Mutating a nanobody against ClpS

The target is the adaptor protein ClpS core domain-containing protein from Micromonosporaceae, possibly just one domain of it.

Target sequence: MTIVWDDPVNLMSYVTWVFQKLFGYSKEKAEQLMMDVHTKGKAVVSTGARERMEMDANQLHGYGLWATVDRA

Starting nanobody, numbered sequentially along the chain: QVQLQESGGGLVQPGGSLRLSCAASGLDISYYLMGWFRQAPGKEREFVAMITSRGSYADYADSVKGRFTISRDNGKNTVYLQMDSLKPEDTAVYYCAALNRRAYNYRTPSSYDSWGQGTQVTVSS

The two are predicted to dock like this:
């Protein structure tokens, strides 16, 4: 899993946009994930093989988001 | 220059409590995921707890869940570790640390860029 963590800097609309851009999600799904980050402190934003999850985390880092990879 | 400064360690009886503090300077911790680690003699530094930059989520090592609580006060630029129901197995030097922005794993010491000097916690035995 790739997990995005809450931070105090990035606007909610920016986070939503990043999820749509990187993962091709609908606005509704991207907004739900963004709300999980904001309200629950984290969201699982993608799943898959470790190498793909590390690539996803790396791309998220490039947009200034906190992202880690966890097995499950 | 970044400095993390732990305090609050000491000698305590089993079942006792301690509260560790980690005061930061040269770093605004409100932008960082922060962690606590510990190292007992002859052992590797191990993960204890992590807290998100706003304090909205915390994670713990299984061995300390339900006994330890990580918290933060971003206004004081300080992270805390409340340690209750202490056991002899908790005896170690405790370190606070700031996670690297590009880290993939917050449980691994090599993922942390900034470290404190450590504070000794000894649970009597």
């Amino acid at each position: 899993m790739t997990i995005v963590w809450d931070d105090p800097v990035n606007l909610m609309s920016y986070v939503t946009w990043v999820f749509q851009k990187l993962f091709g999600y609908s606005k509704e799904k991207a907004e739900q994930l963004m709300m999980d980050v904001h309200t629950k402190g984290k969201a699982v934003v993608s799943t898959g093989a470790r190498e793909r999850m590390e690539m996803d985390a790396n791309q998220l880092h490039g947009y200034g988001l906190w992202a880690t990879v966890d097995r499950a | 220059q970044v400095q993390l400064q732990e305090s609050g360690g000491g000698l305590v009886q089993p079942g006792g409590s301690l509260r560790l503090s980690c005061a930061a300077s040269g770093l605004d911790i409100s932008y960082y995921l922060m962690g606590w680690f510990r190292q007992a003699p002859g052992k590797e530094r191990e993960f204890v707890a992590m807290i998100t930059s706003r304090g909205s989520y915390a994670d713990y090592a299984d061995s300390v869940k339900g006994r330890f609580t990580i918290s933060r006060d971003n206004g004081k630029n300080t992270v805390y570790l409340q340690m209750d129901s202490l056991k002899p197995e908790d005896t170690a030097v405790y370190y606070c640390a700031a996670l690297n922005r590009r880290a993939y794993n917050y449980r691994t010491p090599s993922s942390y860029d900034s470290w404190g000097q450590g504070t000794q916690v000894t649970v009597s035995s």

Every effect described here rests on a computed structure and its interface score, and none has been confirmed by experiment.

Problem. The starting nanobody is the template for the first step. What does L33M/S56K, in CDR1 and CDR2, do to it?

Solution. The variant scores above the template and takes its place. Binder Met33 lies against target Trp5 and Trp66, as leucine did. Binder Ser56 only grazed target Asp6, Lys40 and Gly41, whereas the longer Lys56 hydrogen-bonds to the backbone of target His38. That bond may contribute, although binder Tyr31 loses a backbone bond to target Trp66 and neither mutation is tested alone.

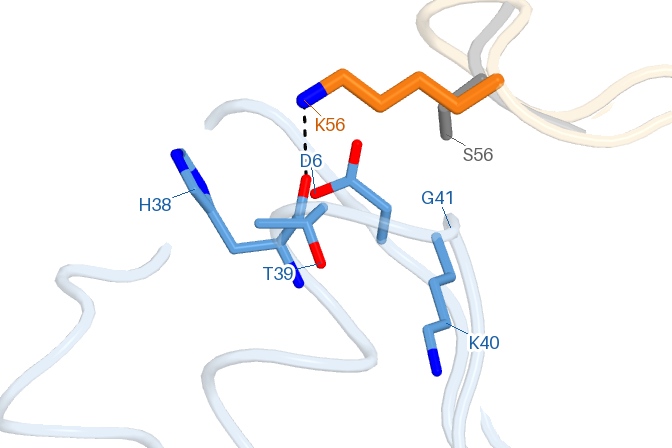
S56K near target Asp6, His38 and Lys40, with the old side chain in gray, the new one in orange and target residues in blue. In every panel, a dashed line is a polar contact in that particular model; the text follows the consensus of the predictions, so the two can differ.

Problem. With Met33 and Lys56 carried forward, how does A103E/Y104L in CDR3 fare?

Solution. It comes out behind in the prediction. Binder Leu104 keeps the backbone bond to target Val69 but trades tyrosine's packing on target Ala57 and His61 for contact with target Glu54. Binder Glu103 is as peripheral as alanine was. Elsewhere, binder Arg101 gains a salt bridge to target Asp7, and binder Arg102 loses a hydrogen bond to target Asn58. Either mutation could be responsible.

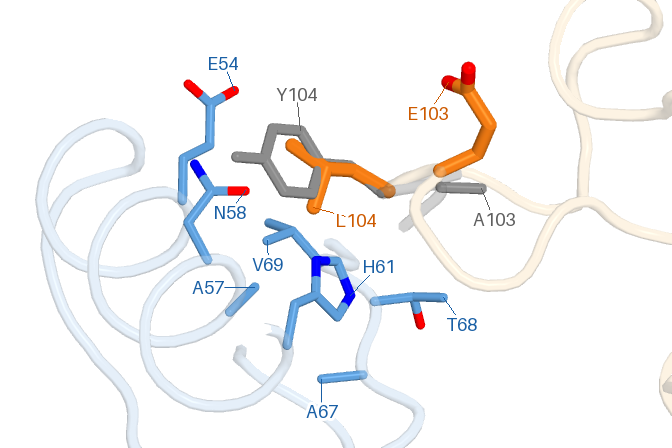
Y104L and A103E beside target Glu54, Ala57, His61 and Val69.

Problem. Is T52N/S53K, in CDR2, expected to help or hurt?

Solution. It is expected to hurt. Binder Asn52 retains threonine's contact with target Trp5 and adds a hydrogen bond to target Asp6. Binder Lys53, replacing a barely engaged serine, bonds to the Asp6 backbone and reaches target Trp66. However, binder Tyr57 and Arg101 lose their bonds to target Lys42 and Gly64, so the local gains may come at the expense of fit elsewhere.

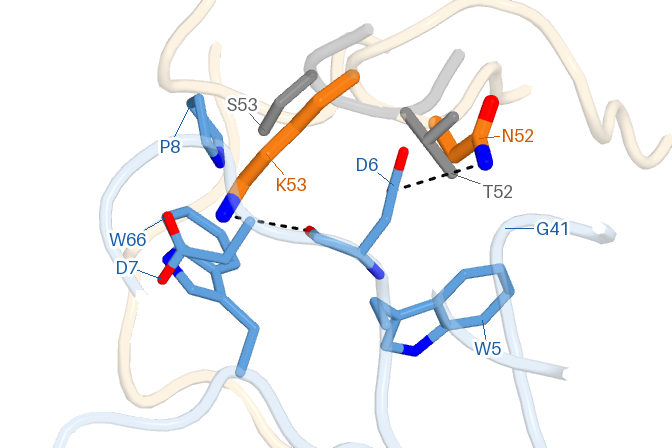
S53K and T52N with target Trp5, Asp6 and Trp66.

Problem. What happens when Y31F/R101M removes a hydroxyl from CDR1 and a charge from CDR3?

Solution. The score is about level, and the template stays. Binder Phe31 covers target Pro8 and Val9 just as tyrosine did. Binder Met101 still rests on target Trp66 but lacks arginine's hydrogen bond to the target Gly64 backbone. Other contacts come and go, yet the result suggests that neither the hydroxyl nor the charge is essential.

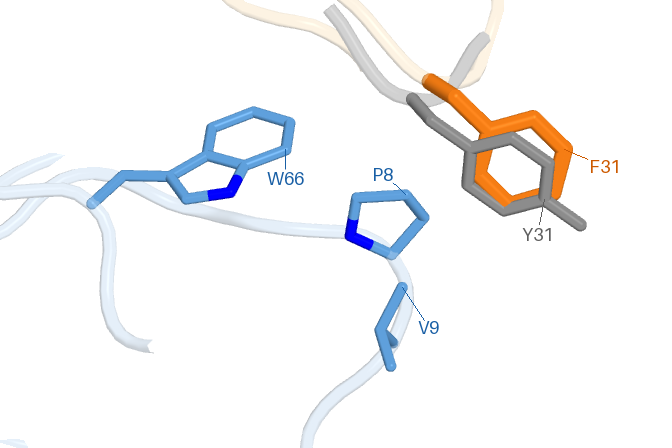
Y31F next to target Pro8, Val9 and Trp66.

Problem. Y57W/A103N enlarges one residue in CDR2 and one in CDR3. Where does it land?

Solution. Far below the template. The prediction cannot place this variant reliably, so there are no new contacts to inspect. In the template, binder Tyr57 packs against target Trp5 and Lys42 and hydrogen-bonds to the lysine, while binder Ala103 skims target His61, Ala67 and Thr68. Extra bulk might be unwelcome at either position.

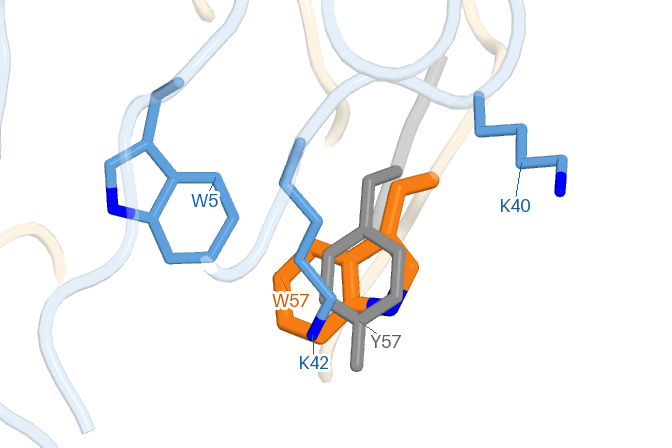
Y57W with target Trp5, Lys40 and Lys42.

Problem. How does M33P/Y104F, spanning CDR1 and CDR3, compare?

Solution. It is far inferior by the score. Binder Phe104 keeps tyrosine's contacts and extends along the target helix to Glu54 and Asn58. Binder Pro33, though, touches only target Trp66, where methionine also reached Trp5, and binder Tyr32 slips off Trp66. Proline is the likelier cause, since it shortens the side chain and constrains the backbone.

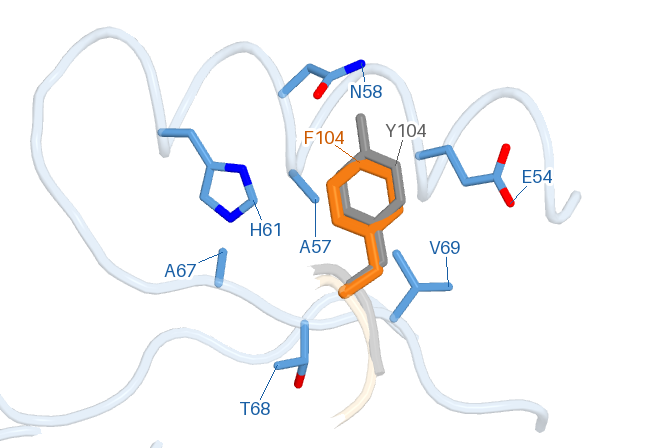
Y104F alongside target Glu54, Ala57, Asn58 and His61.

Problem. What about a proline in each of those loops, M33P/R101P?

Solution. This pair scores far below the template, with no dependable model of the complex. Binder Met33 and Arg101 both lay against target Trp66, and they also reached target Trp5 and Gly64, respectively. Prolines could disturb those contacts and both loop shapes. The two poor results with Pro33 cast suspicion on it without isolating it.

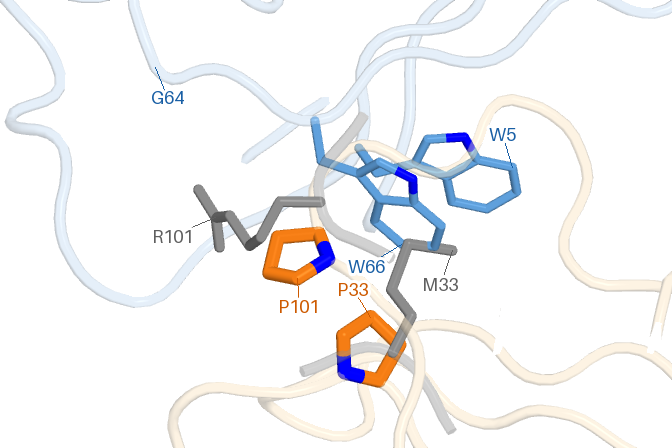
R101P and M33P near target Trp5, Gly64 and Trp66.

Problem. The next step is Y32I/R54P, in CDR1 and CDR2. Which way does the score move?

Solution. Down: the variant is inferior to the template. Binder Ile32 hardly reaches target Trp66, on which tyrosine packed. Binder Pro54 sits against target Asp6, Asp7 and Pro8, but cannot supply arginine's salt bridge to Asp6 or its hydrogen bond to target His38. These losses plausibly outweigh the return of the backbone bond between binder Tyr31 and target Trp66.

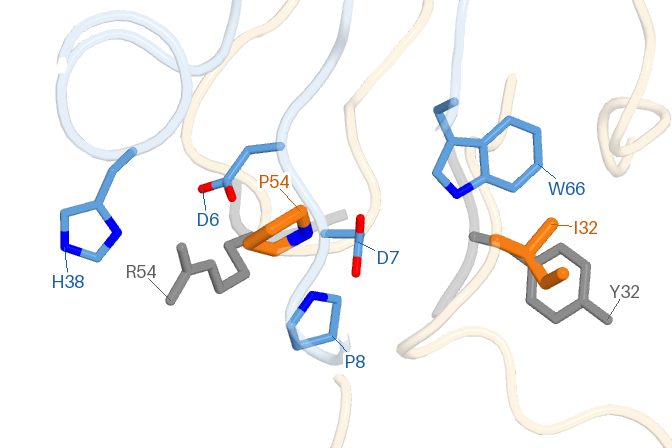
R54P and Y32I with target Asp6, Pro8, His38 and Trp66.

Problem. What is the effect of R101K/Y104E within CDR3?

Solution. The prediction is essentially a tie, so the template is kept. Binder Lys101 reproduces arginine's contacts with target Gly64 and Trp66. Binder Glu104 gives up the ring's packing on target Ala57 and His61 and puts a negative charge near target Glu54. The contacts do not explain why this costs so little, though the surviving backbone bond to target Val69 may matter more than the side chain.

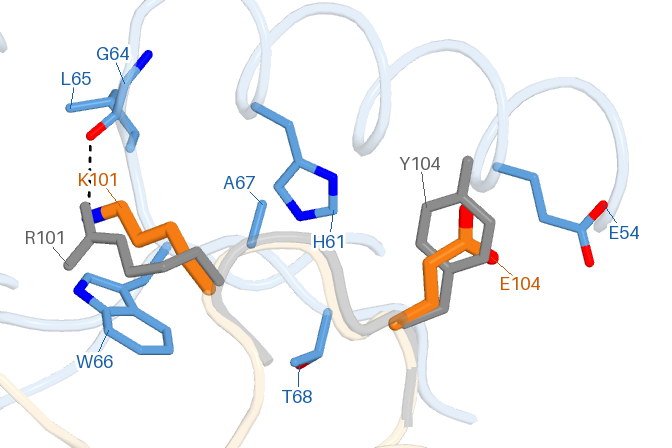
Y104E and R101K near target Glu54, His61, Gly64 and Trp66.

Problem. K56S/A103G restores a starting residue in CDR2 and removes a methyl group in CDR3. How does it do?

Solution. It falls far behind in the prediction, which finds no trustworthy binding arrangement. Serine is probably too short for the bond binder Lys56 made to the target His38 backbone. Yet the starting design docked with Ser56, so binder Gly103 is also suspect: alanine made little contact, but glycine may loosen the loop.

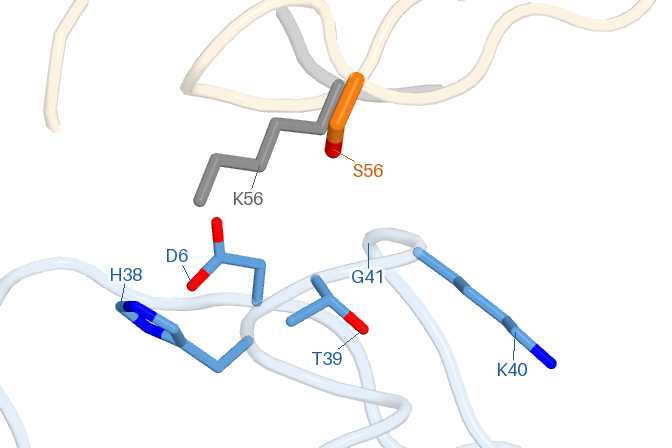
K56S near target Asp6, His38 and Lys40.

Problem. Can CDR2 accommodate R54Q/Y57K?

Solution. The pair is expected to hurt greatly, and the binder's placement becomes uncertain. Glutamine lacks the charge that binder Arg54 offered target Asp6. Lysine removes the ring that binder Tyr57 laid on target Trp5 and could bring a like charge toward target Lys42. Either could account for the drop.

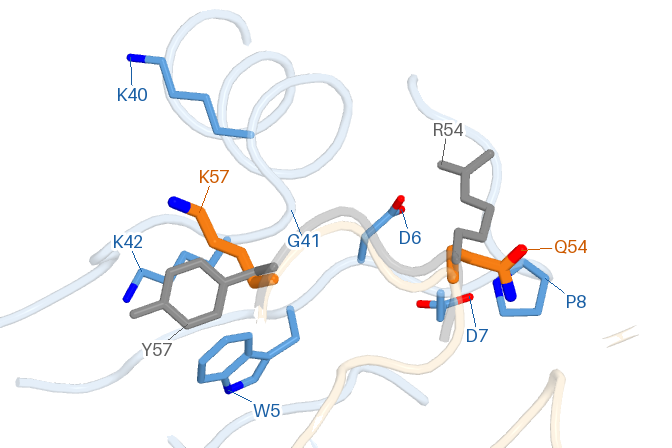
Y57K and R54Q with target Trp5, Asp6 and Lys42.

Problem. R101F/Y104L makes two CDR3 positions nonpolar. What follows?

Solution. The variant scores far above the template and replaces it. Binder Phe101 exchanges arginine's hydrogen bond for broad packing on target His61, Gly64, Leu65 and Trp66. Binder Leu104 again leaves target Ala57 and His61 for Glu54, keeping the backbone bond to target Val69, and binder Ser53 gains a bond to the target Asp6 backbone. Leu104 also appeared in a losing pair, and Met101 and Lys101 in ties, so the ring at 101 is the likeliest source of the gain, though it is never tested alone.

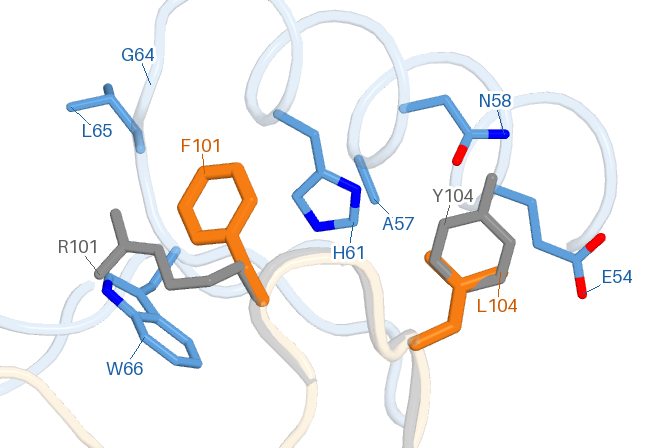
Y104L and R101F against target Glu54, His61, Leu65 and Trp66.

Problem. The template now carries Phe101 and Leu104. How does it respond to R54V/K56S in CDR2?

Solution. The result is far inferior by the score, and no convincing complex emerges. In the template, binder Arg54 forms a salt bridge with target Asp6, and binder Lys56 bonds to the target His38 backbone. Valine and serine are short and uncharged, so the loop presumably loses both attachments.

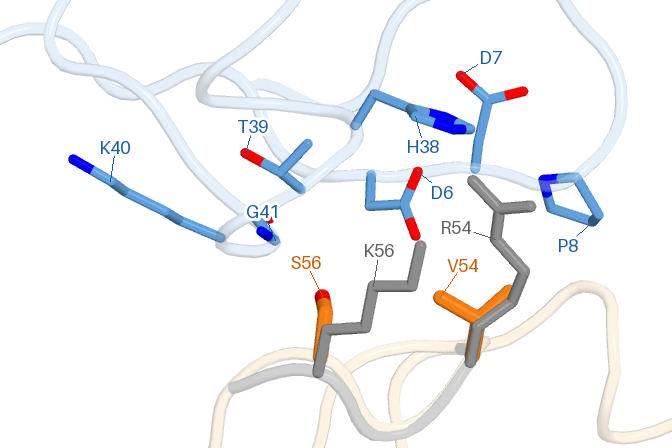
R54V and K56S, laid onto the earlier design's pose, near target Asp6, Asp7 and His38.

Problem. What does S30K/Y31S do in CDR1?

Solution. It scores below the template. Binder position 30 only brushes target Pro8, whether serine or lysine. Binder Ser31 loses the packing that tyrosine made on target Pro8 and Val9. Since phenylalanine was tolerated at 31, the missing ring is the natural explanation.

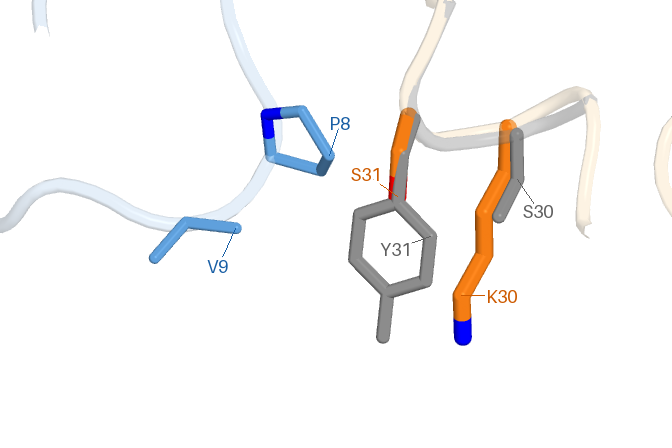
Y31S and S30K beside target Pro8 and Val9.

Problem. How does S30G/R102Y, in CDR1 and CDR3, measure up?

Solution. It comes out ahead in the prediction and becomes the template. Binder Gly30 remains at the fringe of target Pro8, and binder Tyr102 packs on target His61, as arginine did. An aromatic ring may suit the histidine better, or glycine may ease the CDR1 backbone, but the unchanged contacts do not settle it.

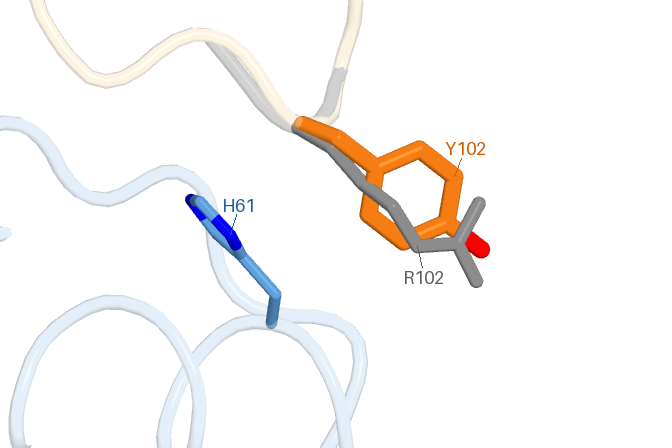
R102Y next to target His61.

Problem. With Gly30 and Tyr102 retained, is L99W/Y106F in CDR3 superior or inferior?

Solution. It is inferior by a wide margin. Binder Trp99 keeps leucine's contact with target Trp66 and adds Thr68, while binder Phe106 stays on target Trp5. Meanwhile, binder Tyr32, Arg54 and Phe101 lose their packing on target Trp66, Pro8 and His61, respectively. The large indole may displace its neighbors, although the lost hydroxyl at 106 could also matter.

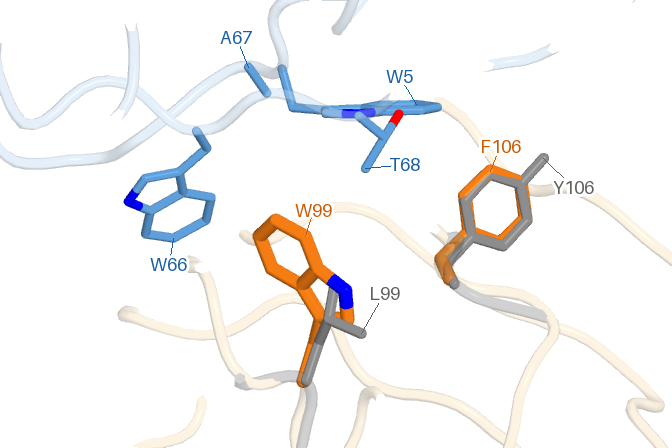
L99W and Y106F with target Trp5, Trp66 and Thr68.

Problem. What comes of R54S/Y102W, in CDR2 and CDR3?

Solution. It scores far below the template and cannot be docked with confidence. Binder Arg54 provided a salt bridge to target Asp6, a bond to the Asp7 backbone and packing on Pro8, which serine is unlikely to match. Tryptophan may also fit poorly where binder Tyr102 met target His61. Still, every pair that replaces Arg54 has lost ground.

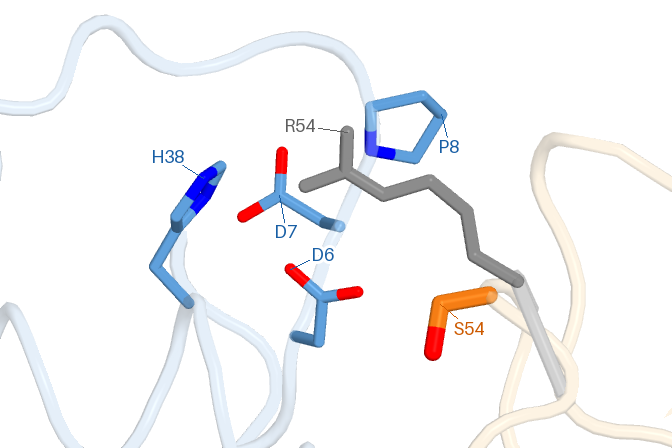
R54S, laid onto the earlier design's pose, near target Asp6, Asp7 and Pro8.

Problem. What does L99I/Y106I do to CDR3?

Solution. It is expected to hurt badly. Binder Ile99 and Ile106 still touch target Trp66 and Trp5, like their predecessors, but binder Arg54 loses its packing on target Pro8 and binder Leu104 leaves target Glu54. Side chains that branch close to the backbone may reshape the loop, though these modest contact changes hardly explain so large a fall.

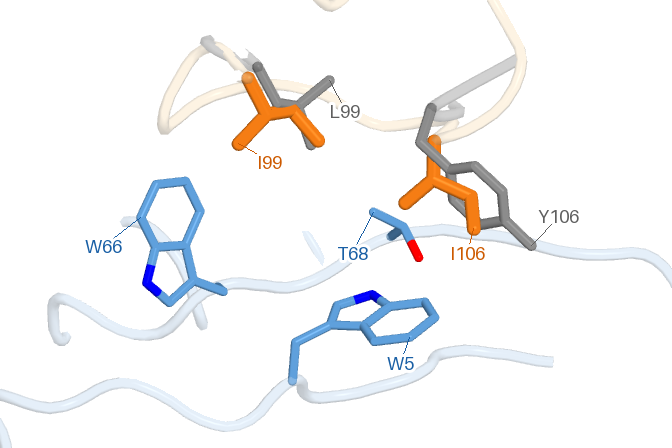
Y106I and L99I with target Trp5, Trp66 and Thr68.

The best design overall carries S30G/L33M/S56K/R101F/R102Y/Y104L. It scores far above the starting nanobody, and its interface is predicted with confidence.

Final sequence: QVQLQESGGGLVQPGGSLRLSCAASGLDIGYYMMGWFRQAPGKEREFVAMITSRGKYADYADSVKGRFTISRDNGKNTVYLQMDSLKPEDTAVYYCAALNFYALNYRTPSSYDSWGQGTQVTVSS

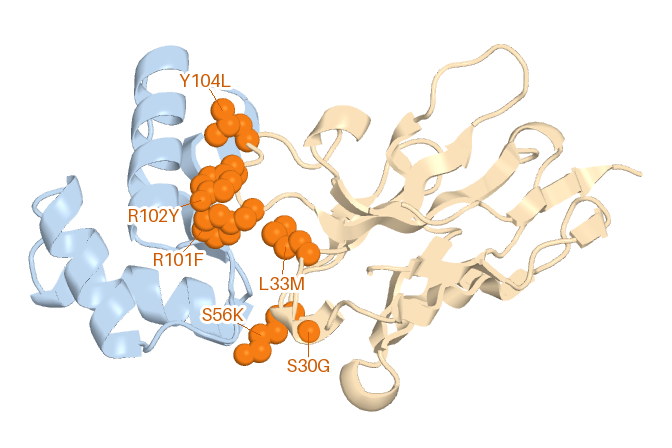
The final complex, with the target in pale blue, the binder in pale orange and side chains that differ from the start as orange spheres.

What, then, does this target want? The predictions favor nonpolar cover for its two tryptophans: binder Met50, Thr52, Tyr57 and Tyr106 on target Trp5, binder Tyr32, Leu99 and Phe101 on target Trp66, and binder Met33 touching both. They favor aromatic rings at binder 31, over target Pro8 and Val9, and at 101 and 102, around target His61. In CDR2 they favor long, positive side chains, with Arg54 pairing with target Asp6 and Lys56 reaching the target His38 backbone. Binder 104 appears more permissive, keeping its backbone bond to target Val69 with varied side chains.

The predictions disfavor proline at binder 33, a small residue at 31, and replacement of Arg54, Tyr57, Leu99, Ala103 or Tyr106. Because all mutations come in pairs, these warnings are inferences, and the one about Arg54 has the most support.